The target is 5-hydroxyisourate hydrolase.

Target sequence: MTLSTHVLDTMHGAPATGVKIRLLHGNLPLFEGATDDDGRCPGLKELVLHNGVYRLEFQVAAYFRHRGVDLPDPPFLDVVSIDFGISGDGHYHVPLLVSPFAYSTYRGS

Starting binder sequence: SPREEFVGFFEEIAKDYPSRREAARNIARALKLALKDVDPDDNPEISAAMKALISEYDEIVANQ

Modelled complex:
Amino acid sequence: MTLSTHVLDTMHGAPATGVKIRLLHGNLPLFEGATDDDGRCPGLKELVLHNGVYRLEFQVAAYFRHRGVDLPDPPFLDVVSIDFGISGDGHYHVPLLVSPFAYSTYRGS
Amino acid sequence: SPREEFVGFFEEIAKDYPSRREAARNIARALKLALKDVDPDDNPEISAAMKALISEYDEIVANQ
């Protein structure tokens, strides 16, 4: 099975560029990288994943601070974590719509 | 419904915008990008919710 994400900055209406991402299986880091200019992480799609439980971590506060957004200390959202399961063949798309104070995820294509 | 859940999310983030027109513009732009990765055959409710909200927010931007 393969995995993709797409990080979209709803505050600015744009892809979220340079968001640091980590993928874990249990406590084991499988991938570390960052989103590109389109808000995507192509290196993530190169992984071949088996059935199991995974976590994506997104360094959201660092991203917004780098964009010049003044955030509280501590920020309301710092690292956004999404736990998800892979239980079938095919592709899994786990995107993030994000602002400094809220996020949404859903299973895409 | 997925539309109601997205509306709740976008109303919460609208606090960070200087105007409703700017909020609608930026939200519609983000939704259009997100919709590229939503196959309506696989996720018809998510696809329909995004399309409906894009249309609604584009109308807010267009009406002065």

None of these binders has been made or tested, so all structures and binding effects are predictions.

## Candidate 1: position 33

Methionine in place of the binder's Leu33 leaves predicted affinity about level. Both hydrophobic side chains lie against the target's Leu8, Ala14 and Pro15, which probably makes them interchangeable here. Elsewhere, binder Phe9 loses touch with target Thr10, and binder Ile13 with target Ser99. The starting design remains the best so far.

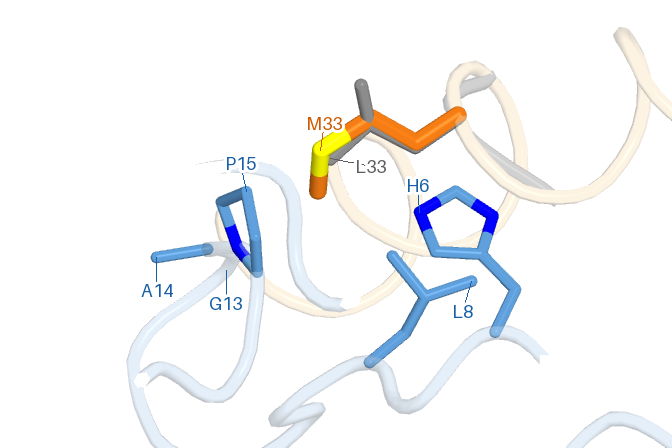
Methionine (orange) in place of binder Leu33 (gray), with target His6, Leu8, Gly13, Ala14 and Pro15 in blue. The close-ups each come from a single predicted structure, whose polar contacts are dashed; the text counts only contacts that most of the models share.

## Candidate 2: positions 34 and 39

Aspartate in place of Ala34 and asparagine in place of Asp39 are together expected to reduce affinity sharply. Binder Ala34 only grazes the target's Leu8, Leu97 and Tyr106, while the Asp39 backbone hydrogen-bonds to target Ser109. The candidate cannot be placed reliably on the target and is dropped. A charge among those largely nonpolar residues is a plausible cause, though neither swap is tried alone.

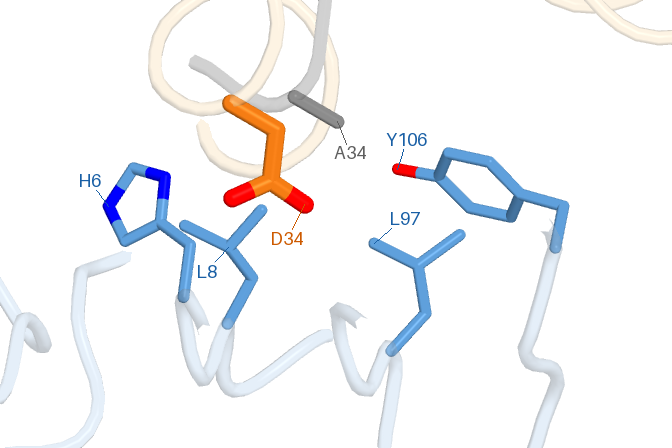
Aspartate in place of Ala34, overlaid on the earlier pose, with target His6, Leu8, Leu97 and Tyr106.

## Candidate 3: position 30

With arginine in place of Ala30, predicted affinity falls steeply. The alanine, on the binder's second helix, sits against target Thr10, whereas the arginine version has no dependable binding arrangement. A long, charged side chain probably cannot fit where a methyl group does, and alanine stays.

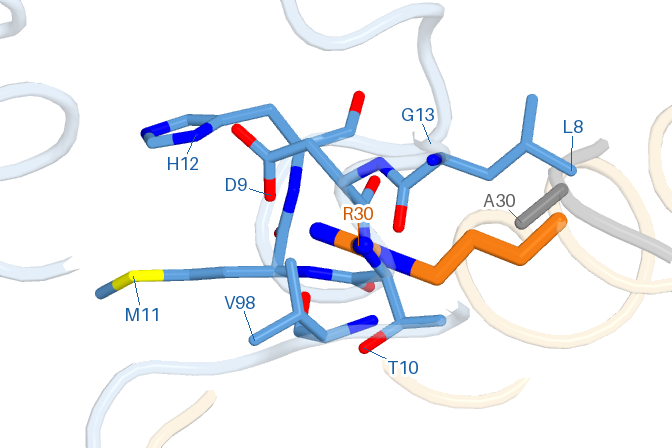
Arginine in place of Ala30, overlaid on the earlier pose, with target Leu8 through Gly13 and Val98.

## Candidate 4: positions 17 and 26

Isoleucine in place of Tyr17, paired with histidine in place of Asn26, is computed to be roughly neutral. The binder's loop tyrosine touches target Met11 and hydrogen-bonds to the Thr10 backbone; isoleucine makes no lasting contact. Histidine reproduces asparagine's hydrogen bond to the target's Met11 backbone and its packing against Met11, His12 and Gly13. The tyrosine contacts seem dispensable in this pairing, but neither swap is kept.

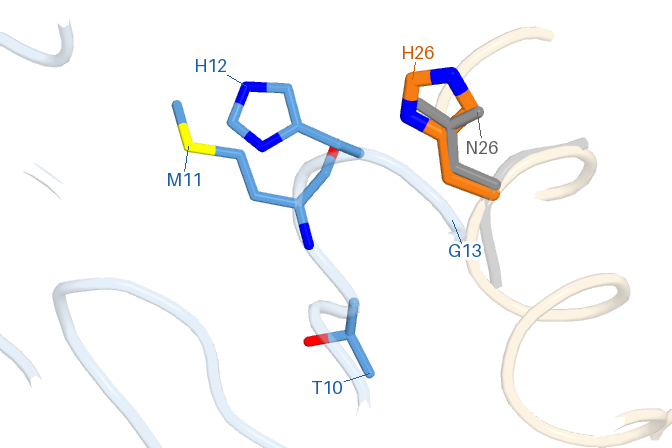
Histidine in place of Asn26, beside target Thr10, Met11, His12 and Gly13.

## Candidate 5: position 37

Proline in place of Asp37 is expected to hurt badly. This aspartate, on the binder's second helix, hydrogen-bonds to the target's His6 and His93, forms a salt bridge with Arg40, and shares a backbone-to-backbone hydrogen bond with Ser109. With proline, no trustworthy complex emerges. Proline lacks both the carboxylate and the backbone NH and can distort a helix, any of which could be responsible. Aspartate is retained.

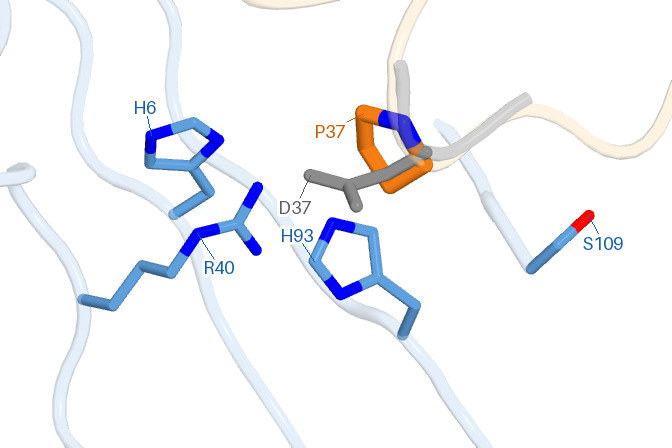
Proline in place of Asp37, overlaid on the earlier pose, with target His6, Arg40, His93 and Ser109.

## Candidate 6: positions 9 and 26

Tryptophan in place of Phe9, with histidine in place of Asn26, is computed to be strongly unfavorable. On the binder's first helix, tryptophan keeps phenylalanine's contacts with target Thr10, Leu97, Tyr103 and Ser104 but loses Ala102. Binder Ile13 also comes away from target Thr10 and Ser99, while histidine again preserves the asparagine's contacts. The larger ring may push the helix outward, although its effect is not isolated. Both swaps are discarded.

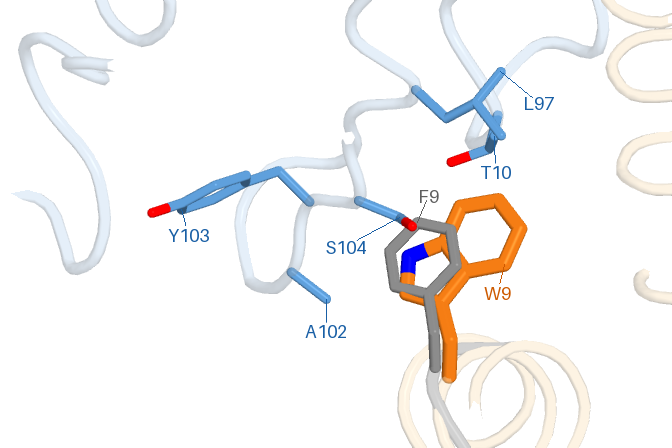
Tryptophan in place of Phe9, among target Thr10, Leu97, Ala102, Tyr103 and Ser104.

## Candidate 7: positions 9 and 13

With leucine in place of Phe9 and valine in place of Ile13, predicted affinity rises. Leucine gives up target Thr10 but holds Leu97, Ala102, Tyr103 and Ser104. Valine keeps target Thr10 and trades Ser99 and Ala102 for Met11.

Nearby, binder Glu5 gains a hydrogen bond to target Ser104, and binder Phe6 reaches target Leu97 and Ser104, though binder Tyr17 loses its bond to the target's Thr10 backbone. Smaller hydrophobic side chains may let the first helix settle more comfortably. The credit belongs to the pair, and this becomes the best design so far.

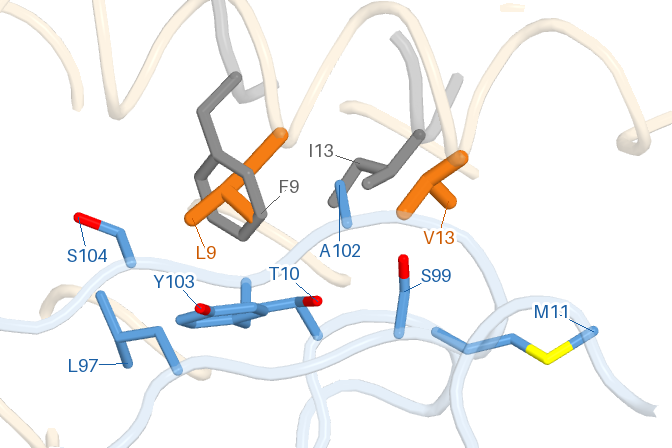
Leucine and valine in place of Phe9 and Ile13, with target Thr10, Met11, Leu97, Ser99 and Ala102 through Ser104.

## Candidate 8: position 13

Glutamine in place of Val13 makes little difference to predicted affinity. Valine rests against target Thr10 and Met11. Glutamine hydrogen-bonds to both of their backbones and to the Thr10 side chain, and touches Thr10 and Ser99. The new bonds may only repay the cost of stripping water from the amide. Valine stays.

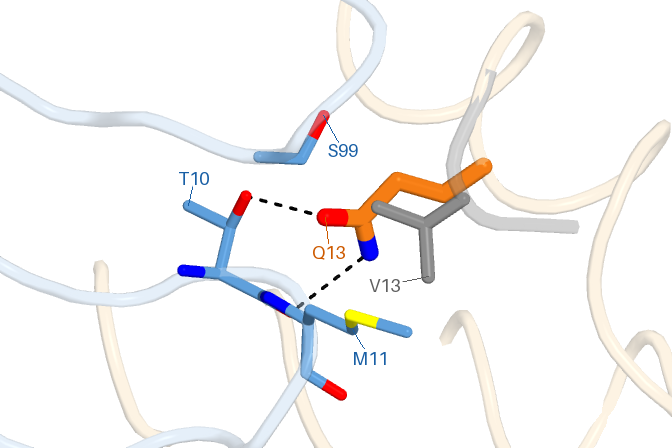
Glutamine in place of Val13, near target Thr10, Met11 and Ser99.

## Candidate 9: position 46

Alanine in place of Ile46 is expected to reduce affinity greatly. Isoleucine reaches from the binder's third helix to target Tyr106, while alanine has no consistent partner. Binder Phe6, Leu9 and Glu12 also lose contact with target Ser104, Leu97 and Ala102, respectively, although binder Tyr17 regains its bond to target Thr10. Hydrophobic bulk against the Tyr106 ring appears to steady the wider interface, and isoleucine is kept.

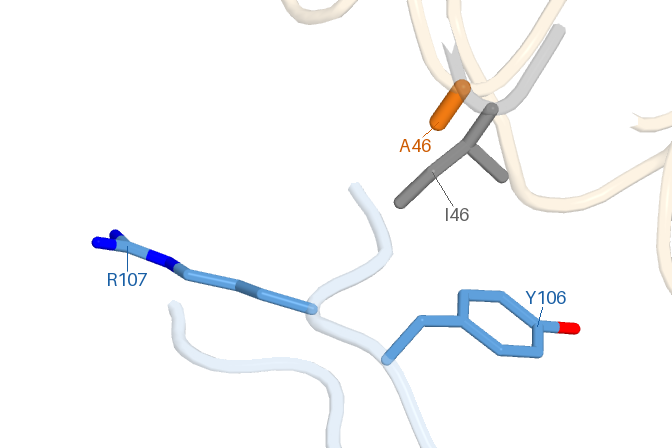
Alanine in place of Ile46, with target Tyr106 and Arg107.

## Candidate 10: position 33

Methionine in place of Leu33, now in the binder carrying Leu9 and Val13, is expected neither to help nor to hurt appreciably. It covers the same target residues as leucine: Leu8, Ala14 and Pro15. The more flexible chain seems to find nothing extra on this patch and is not adopted.

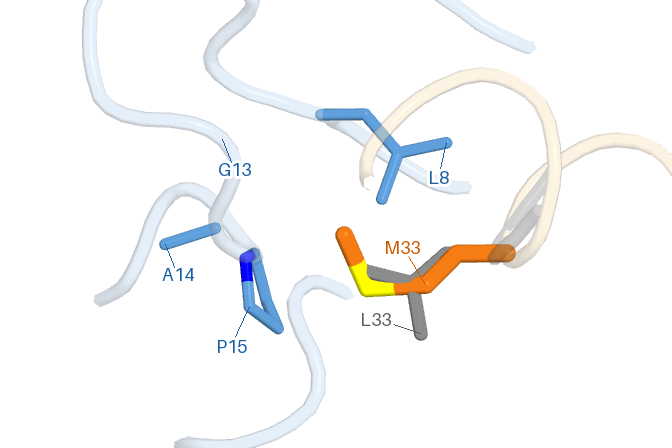
Methionine in place of Leu33, beside target Leu8, Gly13, Ala14 and Pro15.

## Candidate 11: position 27

Methionine in place of Ile27 is expected to enhance affinity. Both residues meet target Thr10 from the binder's second helix, and the only other change is that binder Val13 loses its contact with that threonine. The contacts do not explain the gain, though an unbranched chain might fit more easily. Met27 joins the best design so far.

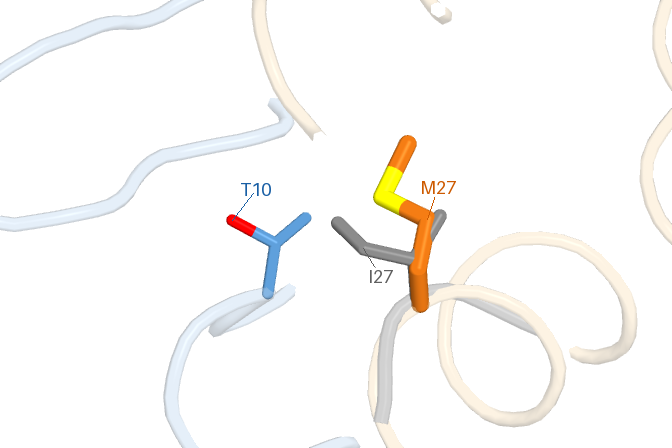
Methionine in place of Ile27, next to target Thr10.

## Candidate 12: position 16

Leucine in place of Asp16 is computed to be favorable. The aspartate, on the binder's first helix, only brushes target Phe101, whereas leucine nestles against Met11, Pro100 and Phe101. Binder Val13 also recovers its contact with target Thr10. The three nonpolar loop residues probably suit a hydrocarbon side chain better than a carboxylate, which prefers water. Leu16 is carried forward.

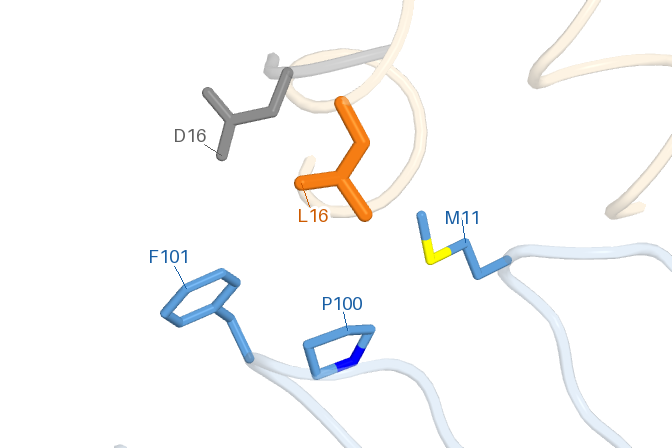
Leucine in place of Asp16, with target Met11, Pro100 and Phe101.

## Candidate 13: position 39

With histidine in place of Asp39, predicted affinity holds about steady. This binder loop position hydrogen-bonds to target Ser109 through its backbone with either residue, which may be why the side chain matters little. Binder Asp37 loses its hydrogen bond to target His93 at no evident cost. The swap is not kept.

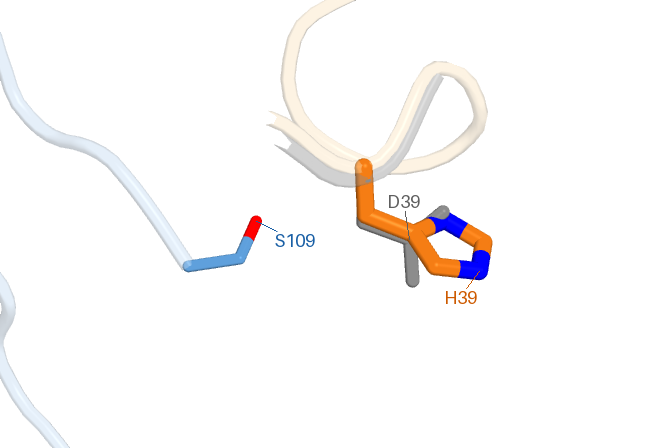
Histidine in place of Asp39, beside target Ser109.

## Candidate 14: positions 9 and 27

Phenylalanine in place of Leu9 and isoleucine in place of Met27 restore two starting residues, and predicted affinity falls a long way. Leucine at this stage touches target Leu97 and Ala102; phenylalanine adds Thr10, Tyr103 and Ser104. However, isoleucine fails to hold methionine's contact with target Thr10, binder Leu16 loses target Pro100, and binder Asn26 no longer packs against target Met11.

The ring may gain its contacts at its neighbors' expense, but its share of the loss cannot be separated from that of removing methionine. Leu9 and Met27 stay.

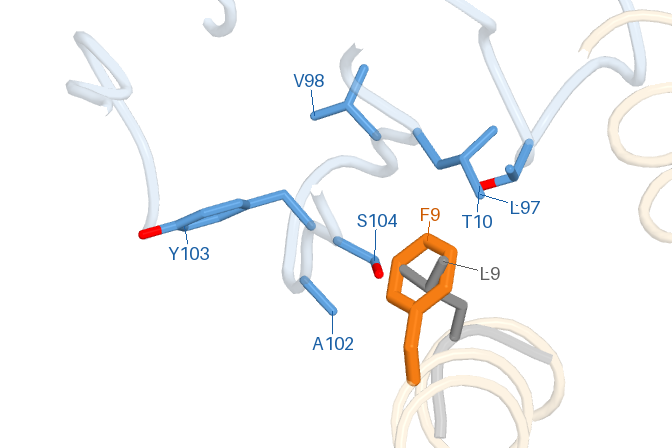
Phenylalanine in place of Leu9, among target Thr10, Leu97, Val98 and Ala102 through Ser104.

## Candidate 15: position 39

Proline in place of Asp39 is computed to be about neutral. The backbone hydrogen bond to target Ser109 gives way to simple packing against that serine, suggesting that even this bond is optional. The binder's loop tolerates proline here, unlike helical position 37, but the best design so far keeps aspartate.

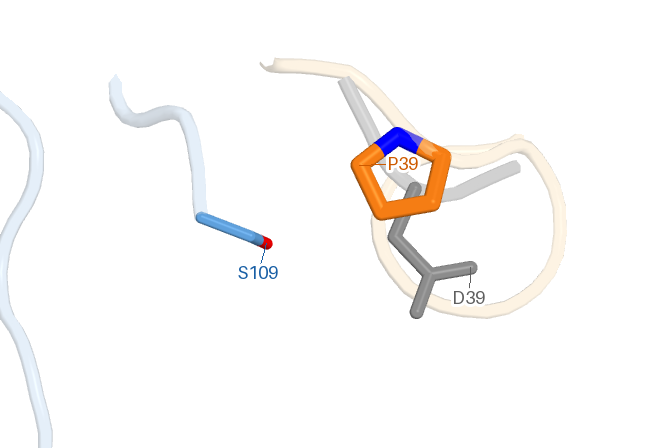
Proline in place of Asp39, next to target Ser109.

## Candidate 16: position 33

Alanine in place of Leu33 scarcely moves predicted affinity. Leucine spans target Leu8, Ala14 and Pro15, while alanine reaches only Leu8. Taken with the methionine results, this suggests that covering the target's Ala14 and Pro15 contributes little. Leucine remains.

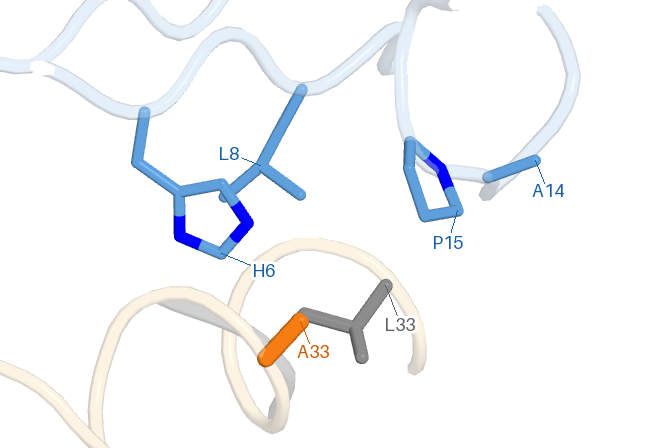
Alanine in place of Leu33, with target His6, Leu8, Ala14 and Pro15.

## Candidate 17: position 39

Serine in place of Asp39 is expected to leave affinity much as it is. The backbone bond to target Ser109 persists, and binder Asp37 loses its bond to target His93, as in the histidine candidate. A negative charge appears unnecessary at position 39, though the swap is not taken up.

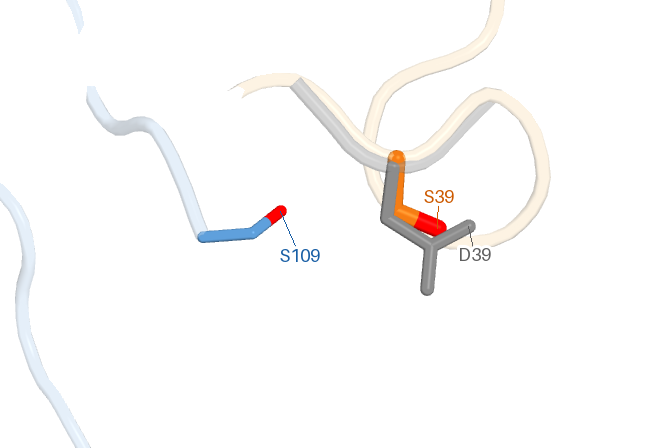
Serine in place of Asp39, near target Ser109.

## Candidate 18: position 13

Alanine in place of Val13 is expected to hurt. Valine fits against target Thr10 and Met11, but alanine merely skims Thr10 and Ser99. Since polar glutamine is tolerated here, the likely problem is insufficient reach rather than reduced hydrophobicity. Valine is retained.

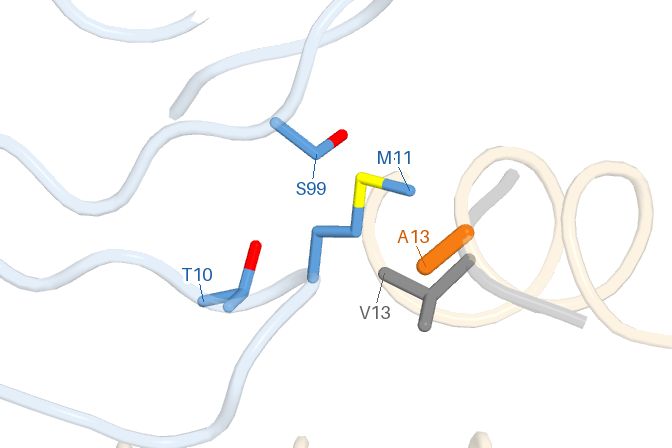
Alanine in place of Val13, with target Thr10, Met11 and Ser99.

## The best design overall

Candidate 12 is the best design, with a predicted affinity far above that of the start and a confidently modelled interface. It carries leucine in place of Phe9, valine in place of Ile13, leucine in place of Asp16 and methionine in place of Ile27.

Final binder sequence: SPREEFVGLFEEVAKLYPSRREAARNMARALKLALKDVDPDDNPEISAAMKALISEYDEIVANQ

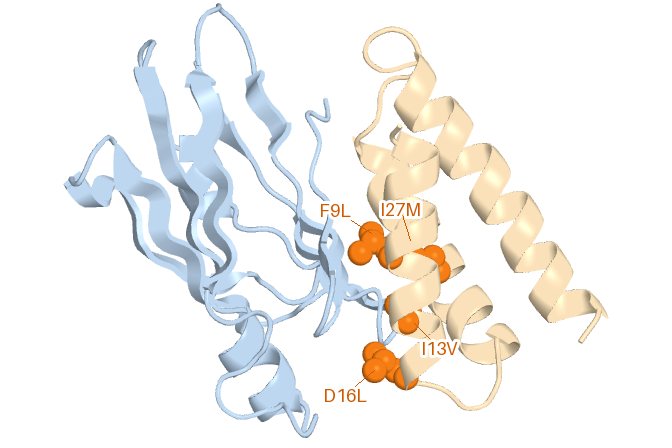
The whole final complex, with the target pale blue, the binder pale orange and the side chains that differ from the start as orange spheres.

## What this target wants from a binder

Along the binder's first helix, the predictions favor moderately sized hydrophobic side chains. Leu9 against target Leu97 and Ala102 is favored jointly with Val13 against target Thr10 and Met11, where glutamine also serves. Binder Leu16 suits the target's nonpolar Met11, Pro100 and Phe101.

On the second helix, they favor methionine at 27 and a small alanine at 30, both against target Thr10, with aspartate at 37 facing target His6, Arg40 and His93. On the third, they favor the bulk of Ile46 against target Tyr106, which binder Phe6 and Met50 also touch. Binder positions 33 and 39 accept every single swap tried, without predicted gain.

The predictions argue against arginine at binder position 30, proline at 37, and alanine at 13 or 46. Aromatic rings at 9 and aspartate at 34 also look best avoided, although that evidence comes only from paired swaps.